Scientist: The target is the replisome organizer: MARKRMISPNFWTDEKVGECSVQERLLFMGLISNADDEGYGRANPKLLKSLIFPYDDLRASDLEKWLSHLGGLKMLVLYKYEEQTYYYLPNFLKHQTINKPTETDFPRLETERCSITTVVIQ

The starting minibinder is: FSEKEIEEALALAKNLERIKTFNELLYVFQVLRELLRSGDEEAREAYARFLKFAERFFEEFAKQ

Here is the predicted structure of the unmutated complex.
């Protein structure tokens, strides 16, 4: 279930939104909407397509490309854990006003069992 | 989302020029996606209009 998000206006000025296409900006907004209270989420392209662009005629490869670009801009961190890809929004908590955030159910980025996909899902 | 939150977001979706902040934009985006997922037919047209508005909103924000 999506949750109402309250984000500092400075969040958008701290991100490299100007280097993103409209589609990538919409994807990023959807990632914010889909993230848990700690800024974690699943980065499965088919899942994200169904959650963010359910009626758009888009391919999973389009989302992979856009996720890769956002990762290169450091607007998110893509990582793998046990053959699944996840994302983390590094500036999310800095700009959130969540009282008593719910702990993430996703593998945390800091675990040594994760591998960071800095050049993204190639 | 509560029933009140949905009603507030739909009011903004009917009058998109009232959206002034990214939080309002995100709020309407979130509610419309939820309605689309549940099969709400009216949400489809509202979502299409919202996407065109969001494109302009992002462009305007990038200037200042």
């Amino acid at each position: 279930m999506a949750r109402k998000r309250m984000i500092s206006p400075n969040f958008w000025t701290d991100e490299k939104v100007g280097e993103c296409s409209v589609q990538e900006r919409l994807l990023f907004m959807g990632l914010i909407s889909n993230a848990d209270d700690e800024g974690y989420g699943r980065a499965n392209p088919k899942l994200l397509k169904s959650l963010i662009f359910p009626y758009d005629d888009l391919r999973a490869s389009d989302l992979e490309k856009w996720l890769s670009h956002l990762g290169g801009l450091k607007m998110l961190v893509l990582y793998k854990y046990e053959e699944q890809t996840y994302y983390y929004l590094p500036n999310f908590l800095k700009h959130q006003t969540i009282n008593k955030p719910t702990e993430t159910d996703f593998p945390r980025l800091e675990t040594e069992r994760c591998s960071i996909t800095t050049v993204v899902i190639q | 989302f509560s029933e009140k939150e949905i009603e507030e977001a739909l009011a903004l979706a009917k009058n998109l020029e009232r959206i002034k902040t990214f939080n309002e934009l995100l709020y309407v985006f979130q509610v419309l996606r939820e309605l689309l997922r549940s099969g709400d037919e009216e949400a489809r047209e509202a979502y299409a209009r919202f996407l065109k508005f969001a494109e302009r909103f992002f462009e305007e924000f990038a200037k200042q």

All structures and changes in binding discussed here are computed predictions, not measurements.

The first variant combines R37K in helix 2 with Y47F in helix 3. R37 grazes target M1, and Y47 hydrogen-bonds to the backbone of target I52. How would the pair change engagement with the target?

Colleague: Predicted engagement is about unchanged, so the starting design remains our baseline. K37 grazes target L51, while F47 gives up the hydrogen bond and lies against target P54 and Y55. Binder R33 also loses its backbone bond to target L51, so gains and losses may cancel.

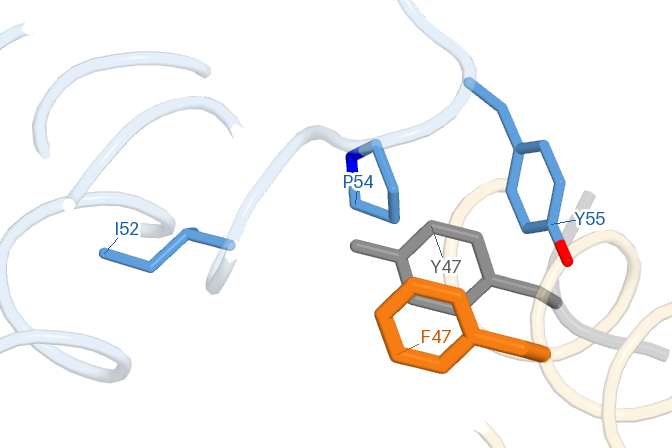
Y47F beside target I52, P54 and Y55, with the old side chain gray, the new one orange and target residues blue. Here and below, any dashes link polar atoms that lie close in one sampled model; the discussion ignores those that don't recur across predictions.

Scientist: F22 in helix 2 touches target W12, and F61 in helix 3 touches target W12 and T13. In which direction do F22Y and F61I push binding?

Colleague: Predicted binding stays put, and so does the baseline. Y22 keeps an aromatic ring against target W12, while I61 has no lasting contact, suggesting that the ring at 61 is dispensable.

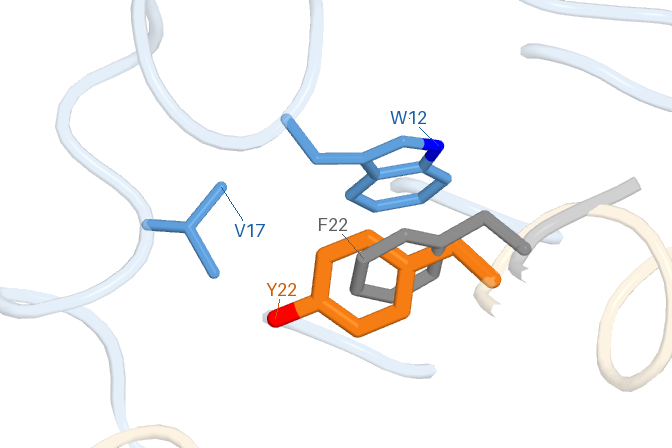
F22Y with target W12 and V17.

Scientist: Loop residue E17 makes no steady contact, and Y27 in helix 2 rests on target K4. Is the binder worse after E17P and Y27L?

Colleague: No, it is predicted to bind about the same, and neither substitution is kept. P17 stays off the target, and L27 still meets target K4, whose hydrocarbon stem apparently needs no aromatic partner.

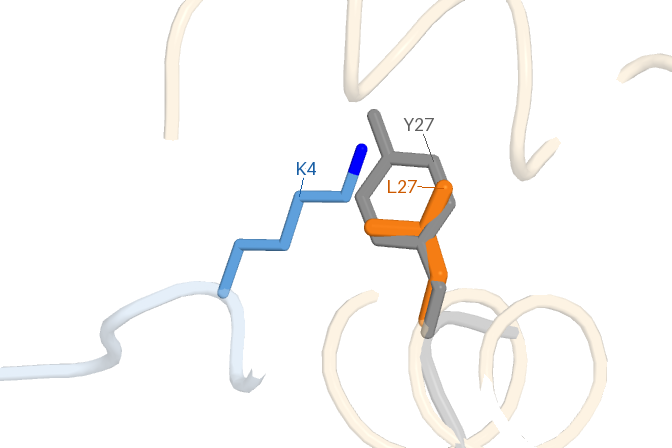
Y27L with target K4.

Scientist: In helix 3, binder L51 touches target L26, and F61 touches target W12 and T13. Is binding diminished with L51M and F61Q?

Colleague: No, predicted binding is enhanced, making this the baseline. M51 reaches target F53, and Q61 both contacts and hydrogen-bonds to target W12. Binder F22 also gains target I7, M29 and I32. Flexible methionine and polar glutamine may let the helices settle better, though their contributions cannot be separated.

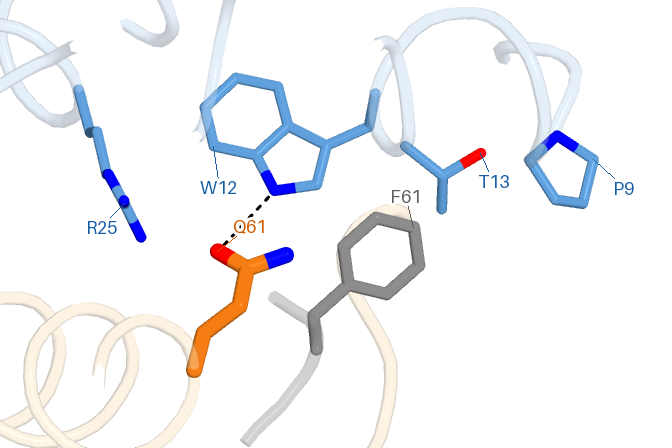
F61Q with target P9, W12, T13 and R25.

Scientist: Also in helix 3, A48 has no steady contact and A62 only brushes target R25. Is binding lower or higher after A48K and A62K?

Colleague: Higher in the prediction, so both join the baseline. K48 lies against target Y55, and K62 against target R25. Reach probably matters more than charge at 62, since lysine and arginine are both positive.

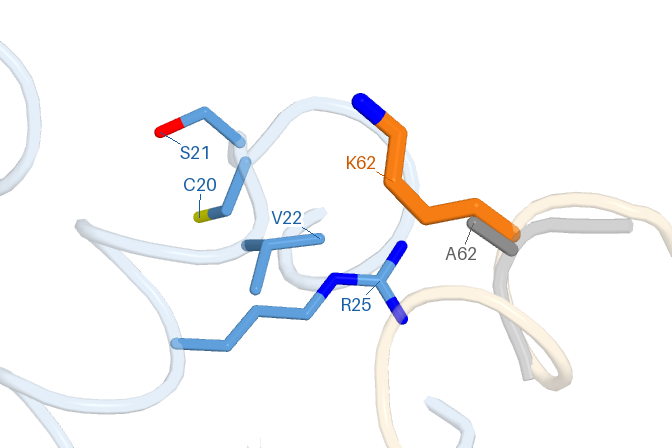
A62K with target C20, S21, V22 and R25.

Scientist: Q30 in helix 2 contacts target R5 and hydrogen-bonds to its backbone, while K48 touches target Y55. Are Q30T and K48Q a help, a hindrance or neither?

Colleague: Neither, as modelled, so the baseline stands. T30 bonds to target S33 instead, and Q48 still touches target Y55. One hydrogen bond seems to stand in for another.

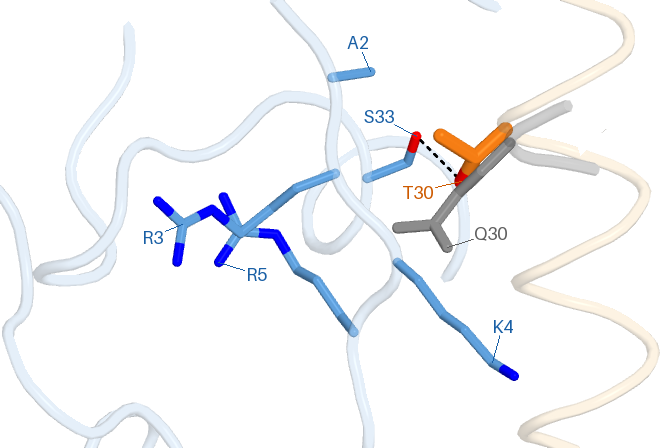
Q30T with target R3, K4, R5 and S33.

Scientist: N23 in helix 2 touches target I7 and hydrogen-bonds to its backbone, and E59 in helix 3 touches target V22. How would N23L and E59P change engagement?

Colleague: They greatly weaken predicted engagement and are dropped. No reliable bound arrangement emerges. Leucine's side chain cannot hydrogen-bond and proline tends to disrupt helices, so either could be responsible.

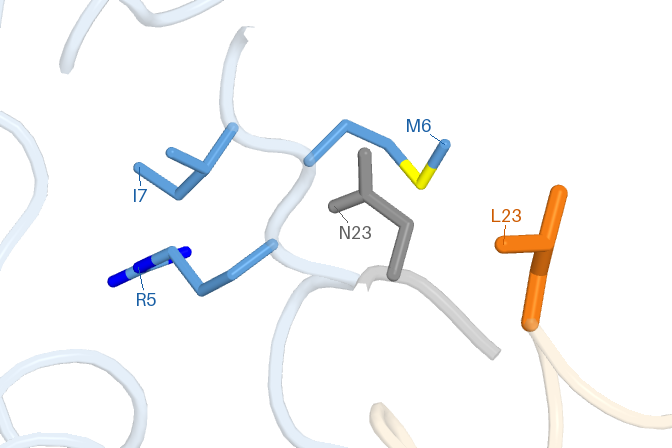
N23L overlaid on the earlier design's pose, with target R5, M6 and I7.

Scientist: F1, in the binder's opening loop, touches target M1, A2 and K4, while M51 touches target L26 and F53. Which way do F1L and M51Q push binding?

Colleague: Sharply downward in the prediction, so neither is kept. The binder's placement is too uncertain to read contacts. A polar amide between two hydrophobic target residues may be costly, but so may losing the terminal ring.

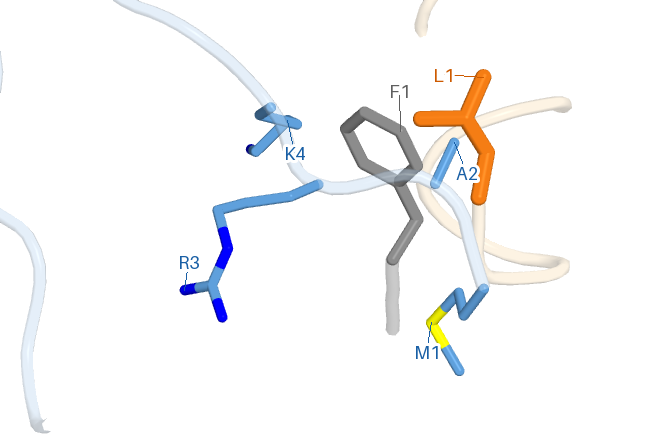
F1L with target M1, A2, R3 and K4.

Scientist: Y27 rests on target K4, and A54 in helix 3 grazes target L26. Is the binder worse than the baseline after Y27R and A54G?

Colleague: No, computed binding is similar, and the baseline holds. G54 still grazes target L26, while R27 has no steady contact, perhaps because target K4 shares its charge. Binder Q61 also loses its bond to target W12, so neither interaction looks essential.

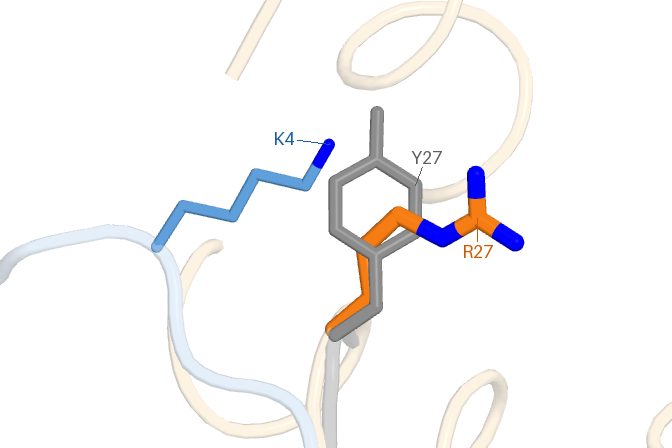
Y27R with target K4.

Scientist: F29 in helix 2 covers target M29, G30 and S33. Y47 bonds to the backbone of target I52 and touches target P54 and Y55. Is binding diminished with F29E and Y47M?

Colleague: No, it is essentially undiminished in the model, though the variant is not adopted. E29 still touches target M29 and hydrogen-bonds to target S33, and M47 retains target Y55. The new bond and added packing elsewhere may offset the lost rings.

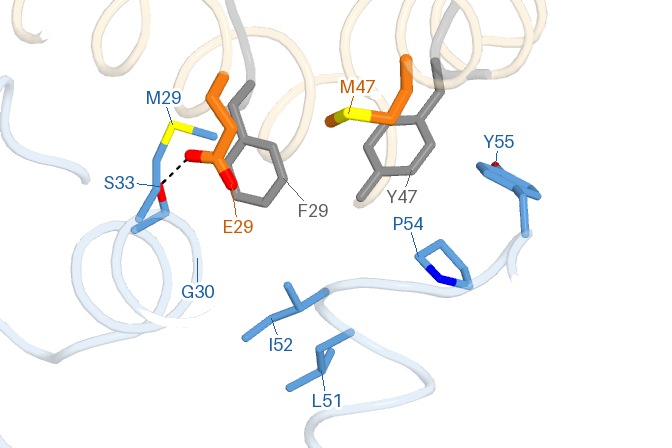
F29E and Y47M with target M29, S33, I52, P54 and Y55.

Scientist: N23 bonds to the backbone of target I7, and Y27 touches target K4. Is binding lower or higher after N23L and Y27R?

Colleague: It is predicted to be far lower, so both are discarded. There is no dependable pose. Because Y27R is tolerated alongside A54G, suspicion falls on N23L and the backbone hydrogen bond it cannot make.

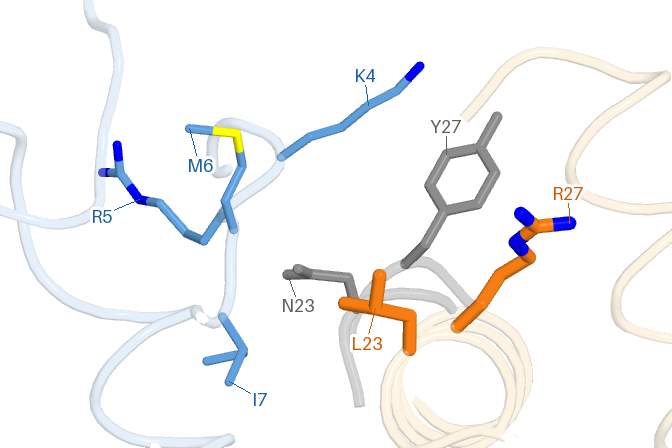
N23L and Y27R with target K4, R5, M6 and I7.

Scientist: F1 touches target M1, A2 and K4, and Y47 engages target I52, P54 and Y55. What is your verdict on F1M with Y47F?

Colleague: A large predicted help, and the new baseline. Binder M1 contacts target M1 and K4, while F47 keeps target P54 and Y55 without the hydrogen bond. Binder L26 gains target S33, and F29 gains target I52, suggesting that helix 2 seats more closely. Y47F brings no gain with R37K in the starting design, so the benefit may depend on F1M or the changed surroundings.

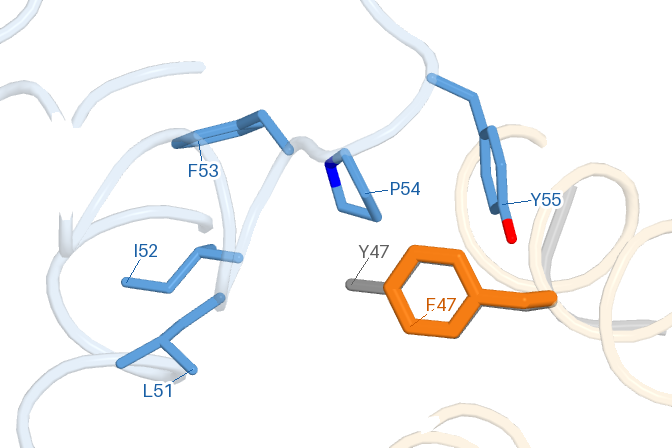
Y47F with target I52, F53, P54 and Y55.

Scientist: N23 touches target M6 and bonds to the backbone of target I7, while F29 covers target M29, G30, S33 and I52. How would N23V and F29W change engagement?

Colleague: They weaken modelled engagement severely and are left behind. The binder cannot be placed with confidence. Tryptophan might crowd the target helix, but valine, like leucine, also removes the amide at 23.

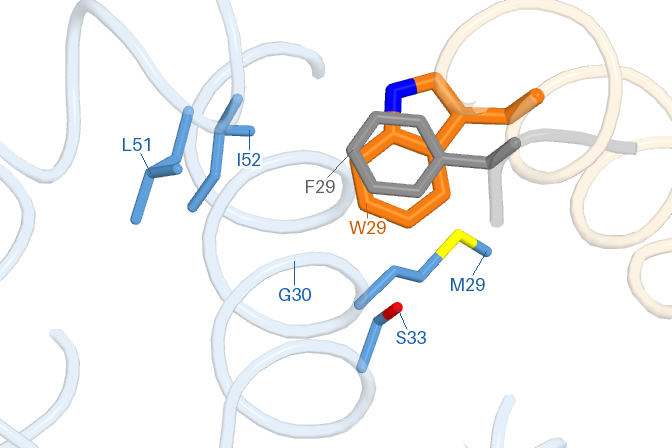
F29W with target M29, G30, S33 and I52.

Scientist: L36 in helix 2 contacts target Y55, and E59 now only brushes target V22. In which direction do L36I and E59V push binding?

Colleague: Nowhere much, by prediction, so the baseline stays. V59 settles against target V22, but I36 only skims target Y55 and binder L25 loses target M29. The packing changes plausibly balance.

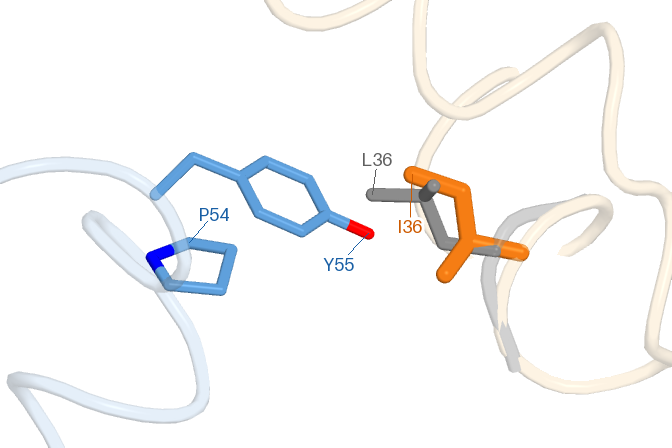
L36I with target P54 and Y55.

Scientist: N23 engages target M6 and I7, and nearby L25 touches target M29. Is the binder worse after N23L and L25R?

Colleague: Yes, it is expected to bind far worse, and neither is retained. No trustworthy pose appears. The missing asparagine is again a likely cause, although a charge beside hydrophobic target M29 could add to the damage.

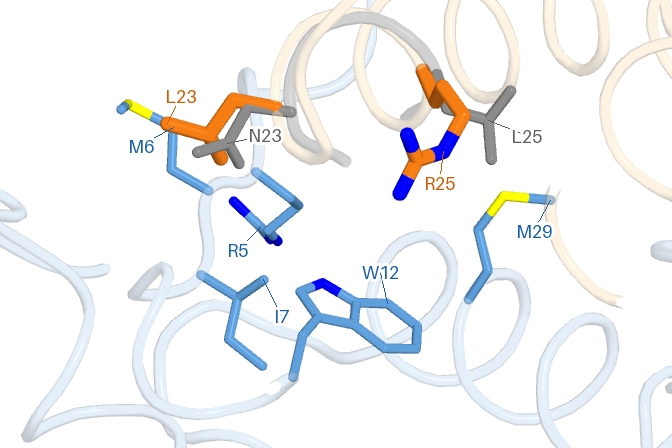
N23L and L25R overlaid on the earlier design's pose, with target M6, I7, W12 and M29.

Scientist: R33 in helix 2 lightly touches target G30, S33, N34 and L51, and K62 lies against target R25. Is binding diminished with R33K and K62R?

Colleague: No, predicted binding is about level, leaving the baseline in place. K33 grazes target L51. R62 still contacts target R25 but brings like charges close, so these conservative swaps seem to offer no net advantage.

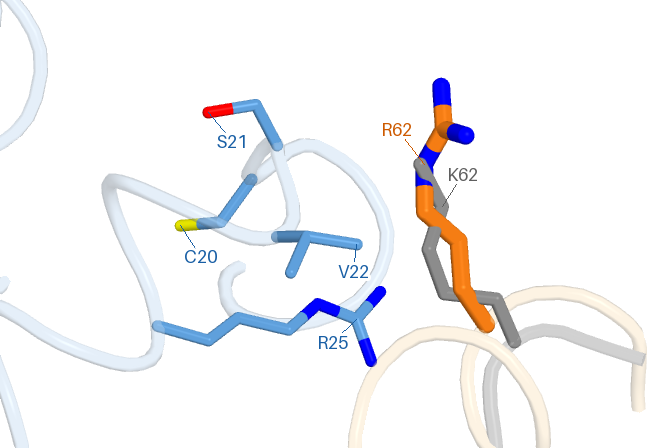
K62R with target C20, S21, V22 and R25.

Scientist: E5 in helix 1 forms a salt bridge with target K4, which Y27 also touches. Is binding lower or higher after E5D and Y27L?

Colleague: Higher, as computed, and both enter the baseline. D5 keeps the salt bridge and now also lies against target K4, as does L27, though binder L36 loses target Y55. The shorter acid may hold the lysine more snugly. Y27L gives no gain with E17P, which hints at E5D without isolating it.

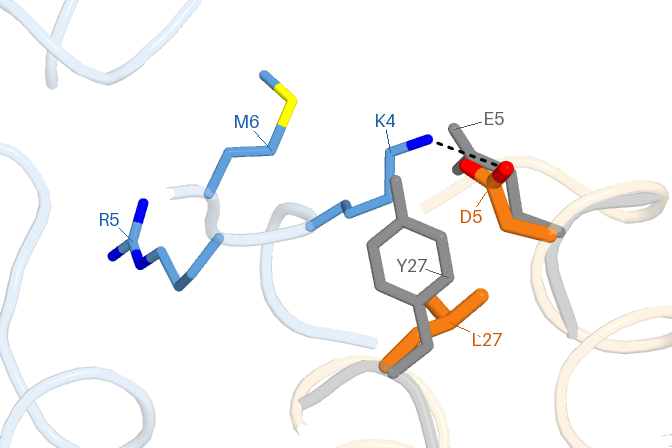
E5D and Y27L with target K4, R5 and M6.

Scientist: R33 now contacts target L51 and bonds to its backbone, while F47 rests on target P54 and Y55. Are R33Y and F47L a help, a hindrance or neither?

Colleague: A major predicted hindrance, so the baseline is unchanged. Without a reliable pose the cause is uncertain. Tyrosine may not reproduce arginine's bond, and branched leucine may fit the target loop poorly.

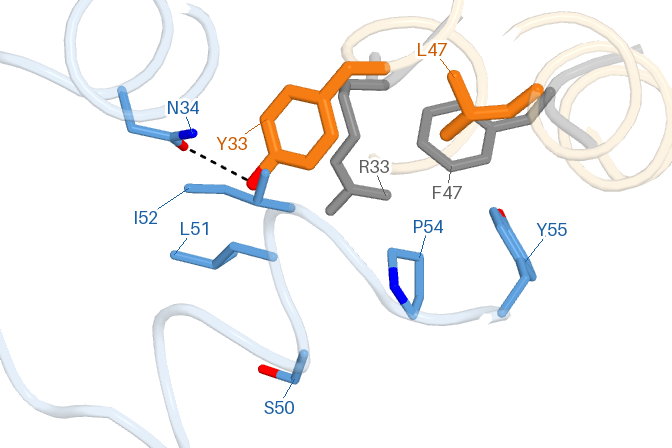
R33Y and F47L with target N34, L51, I52, P54 and Y55.

Scientist: Binder M1 touches target M1 and K4, and F47 touches target P54 and Y55. How would M1W and F47L change engagement?

Colleague: They weaken predicted engagement greatly and are rejected. W1 contacts target A2, R3 and K4 and bonds to the backbone of that R3, yet L47 only skims target Y55. Binder M51 loses target F53, and binder E34 loses target M1. F47L now appears in two large losses, making poor packing there plausible, though tryptophan may contribute.

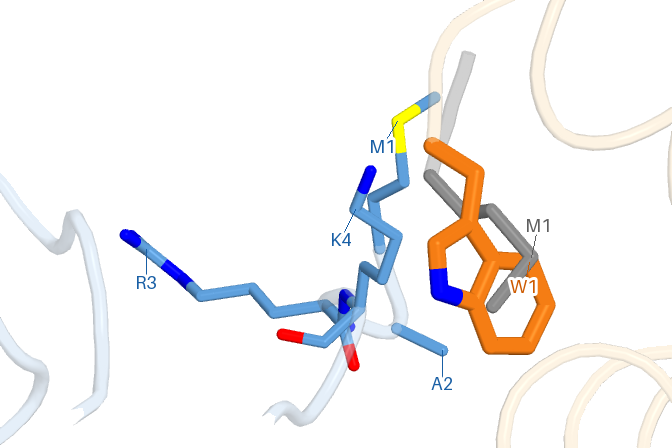
M1W with target M1, A2, R3 and K4.

Scientist: Which design comes out best overall?

Colleague: The one carrying F1M, E5D, Y27L, Y47F, A48K, L51M, F61Q and A62K. It is predicted to bind far better than the start, with a confidently modelled interface.

Its sequence is: MSEKDIEEALALAKNLERIKTFNELLLVFQVLRELLRSGDEEAREAFKRFMKFAERFFEEQKKQ

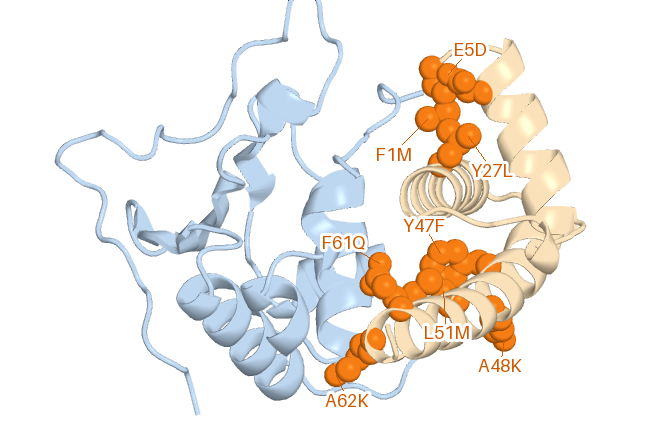
The whole final complex, with the target pale blue, the binder pale orange and side chains that differ from the start as orange spheres.

Scientist: What does this target want from a binder?

Colleague: Along the target's opening loop, the predictions favor asparagine at binder position 23, bonding to the backbone of target I7. Target K4 is best served by methionine at 1, aspartate at 5 and leucine at 27. Binder Q30 and R33 add backbone hydrogen bonds, though threonine and lysine, respectively, are tolerated.

Over the target's helices, binder F22, L25, L26, F29 and F58 supply hydrophobic packing, although 29 also accepts a hydrogen-bonding glutamate. At the target loop from F53 to Y55, the predictions favor methionine at 51, phenylalanine at 47 and a long side chain at 48. Near target W12 and R25, they favor glutamine at 61 and lysine at 62.

They argue most consistently against hydrophobic replacements at 23 and against leucine at 47, where tyrosine and methionine are tolerated. Proline in helix 3, glutamine at 51 and arginine at 25 also deserve caution. Because every substitution comes paired with another, each preference at a single position remains an inference.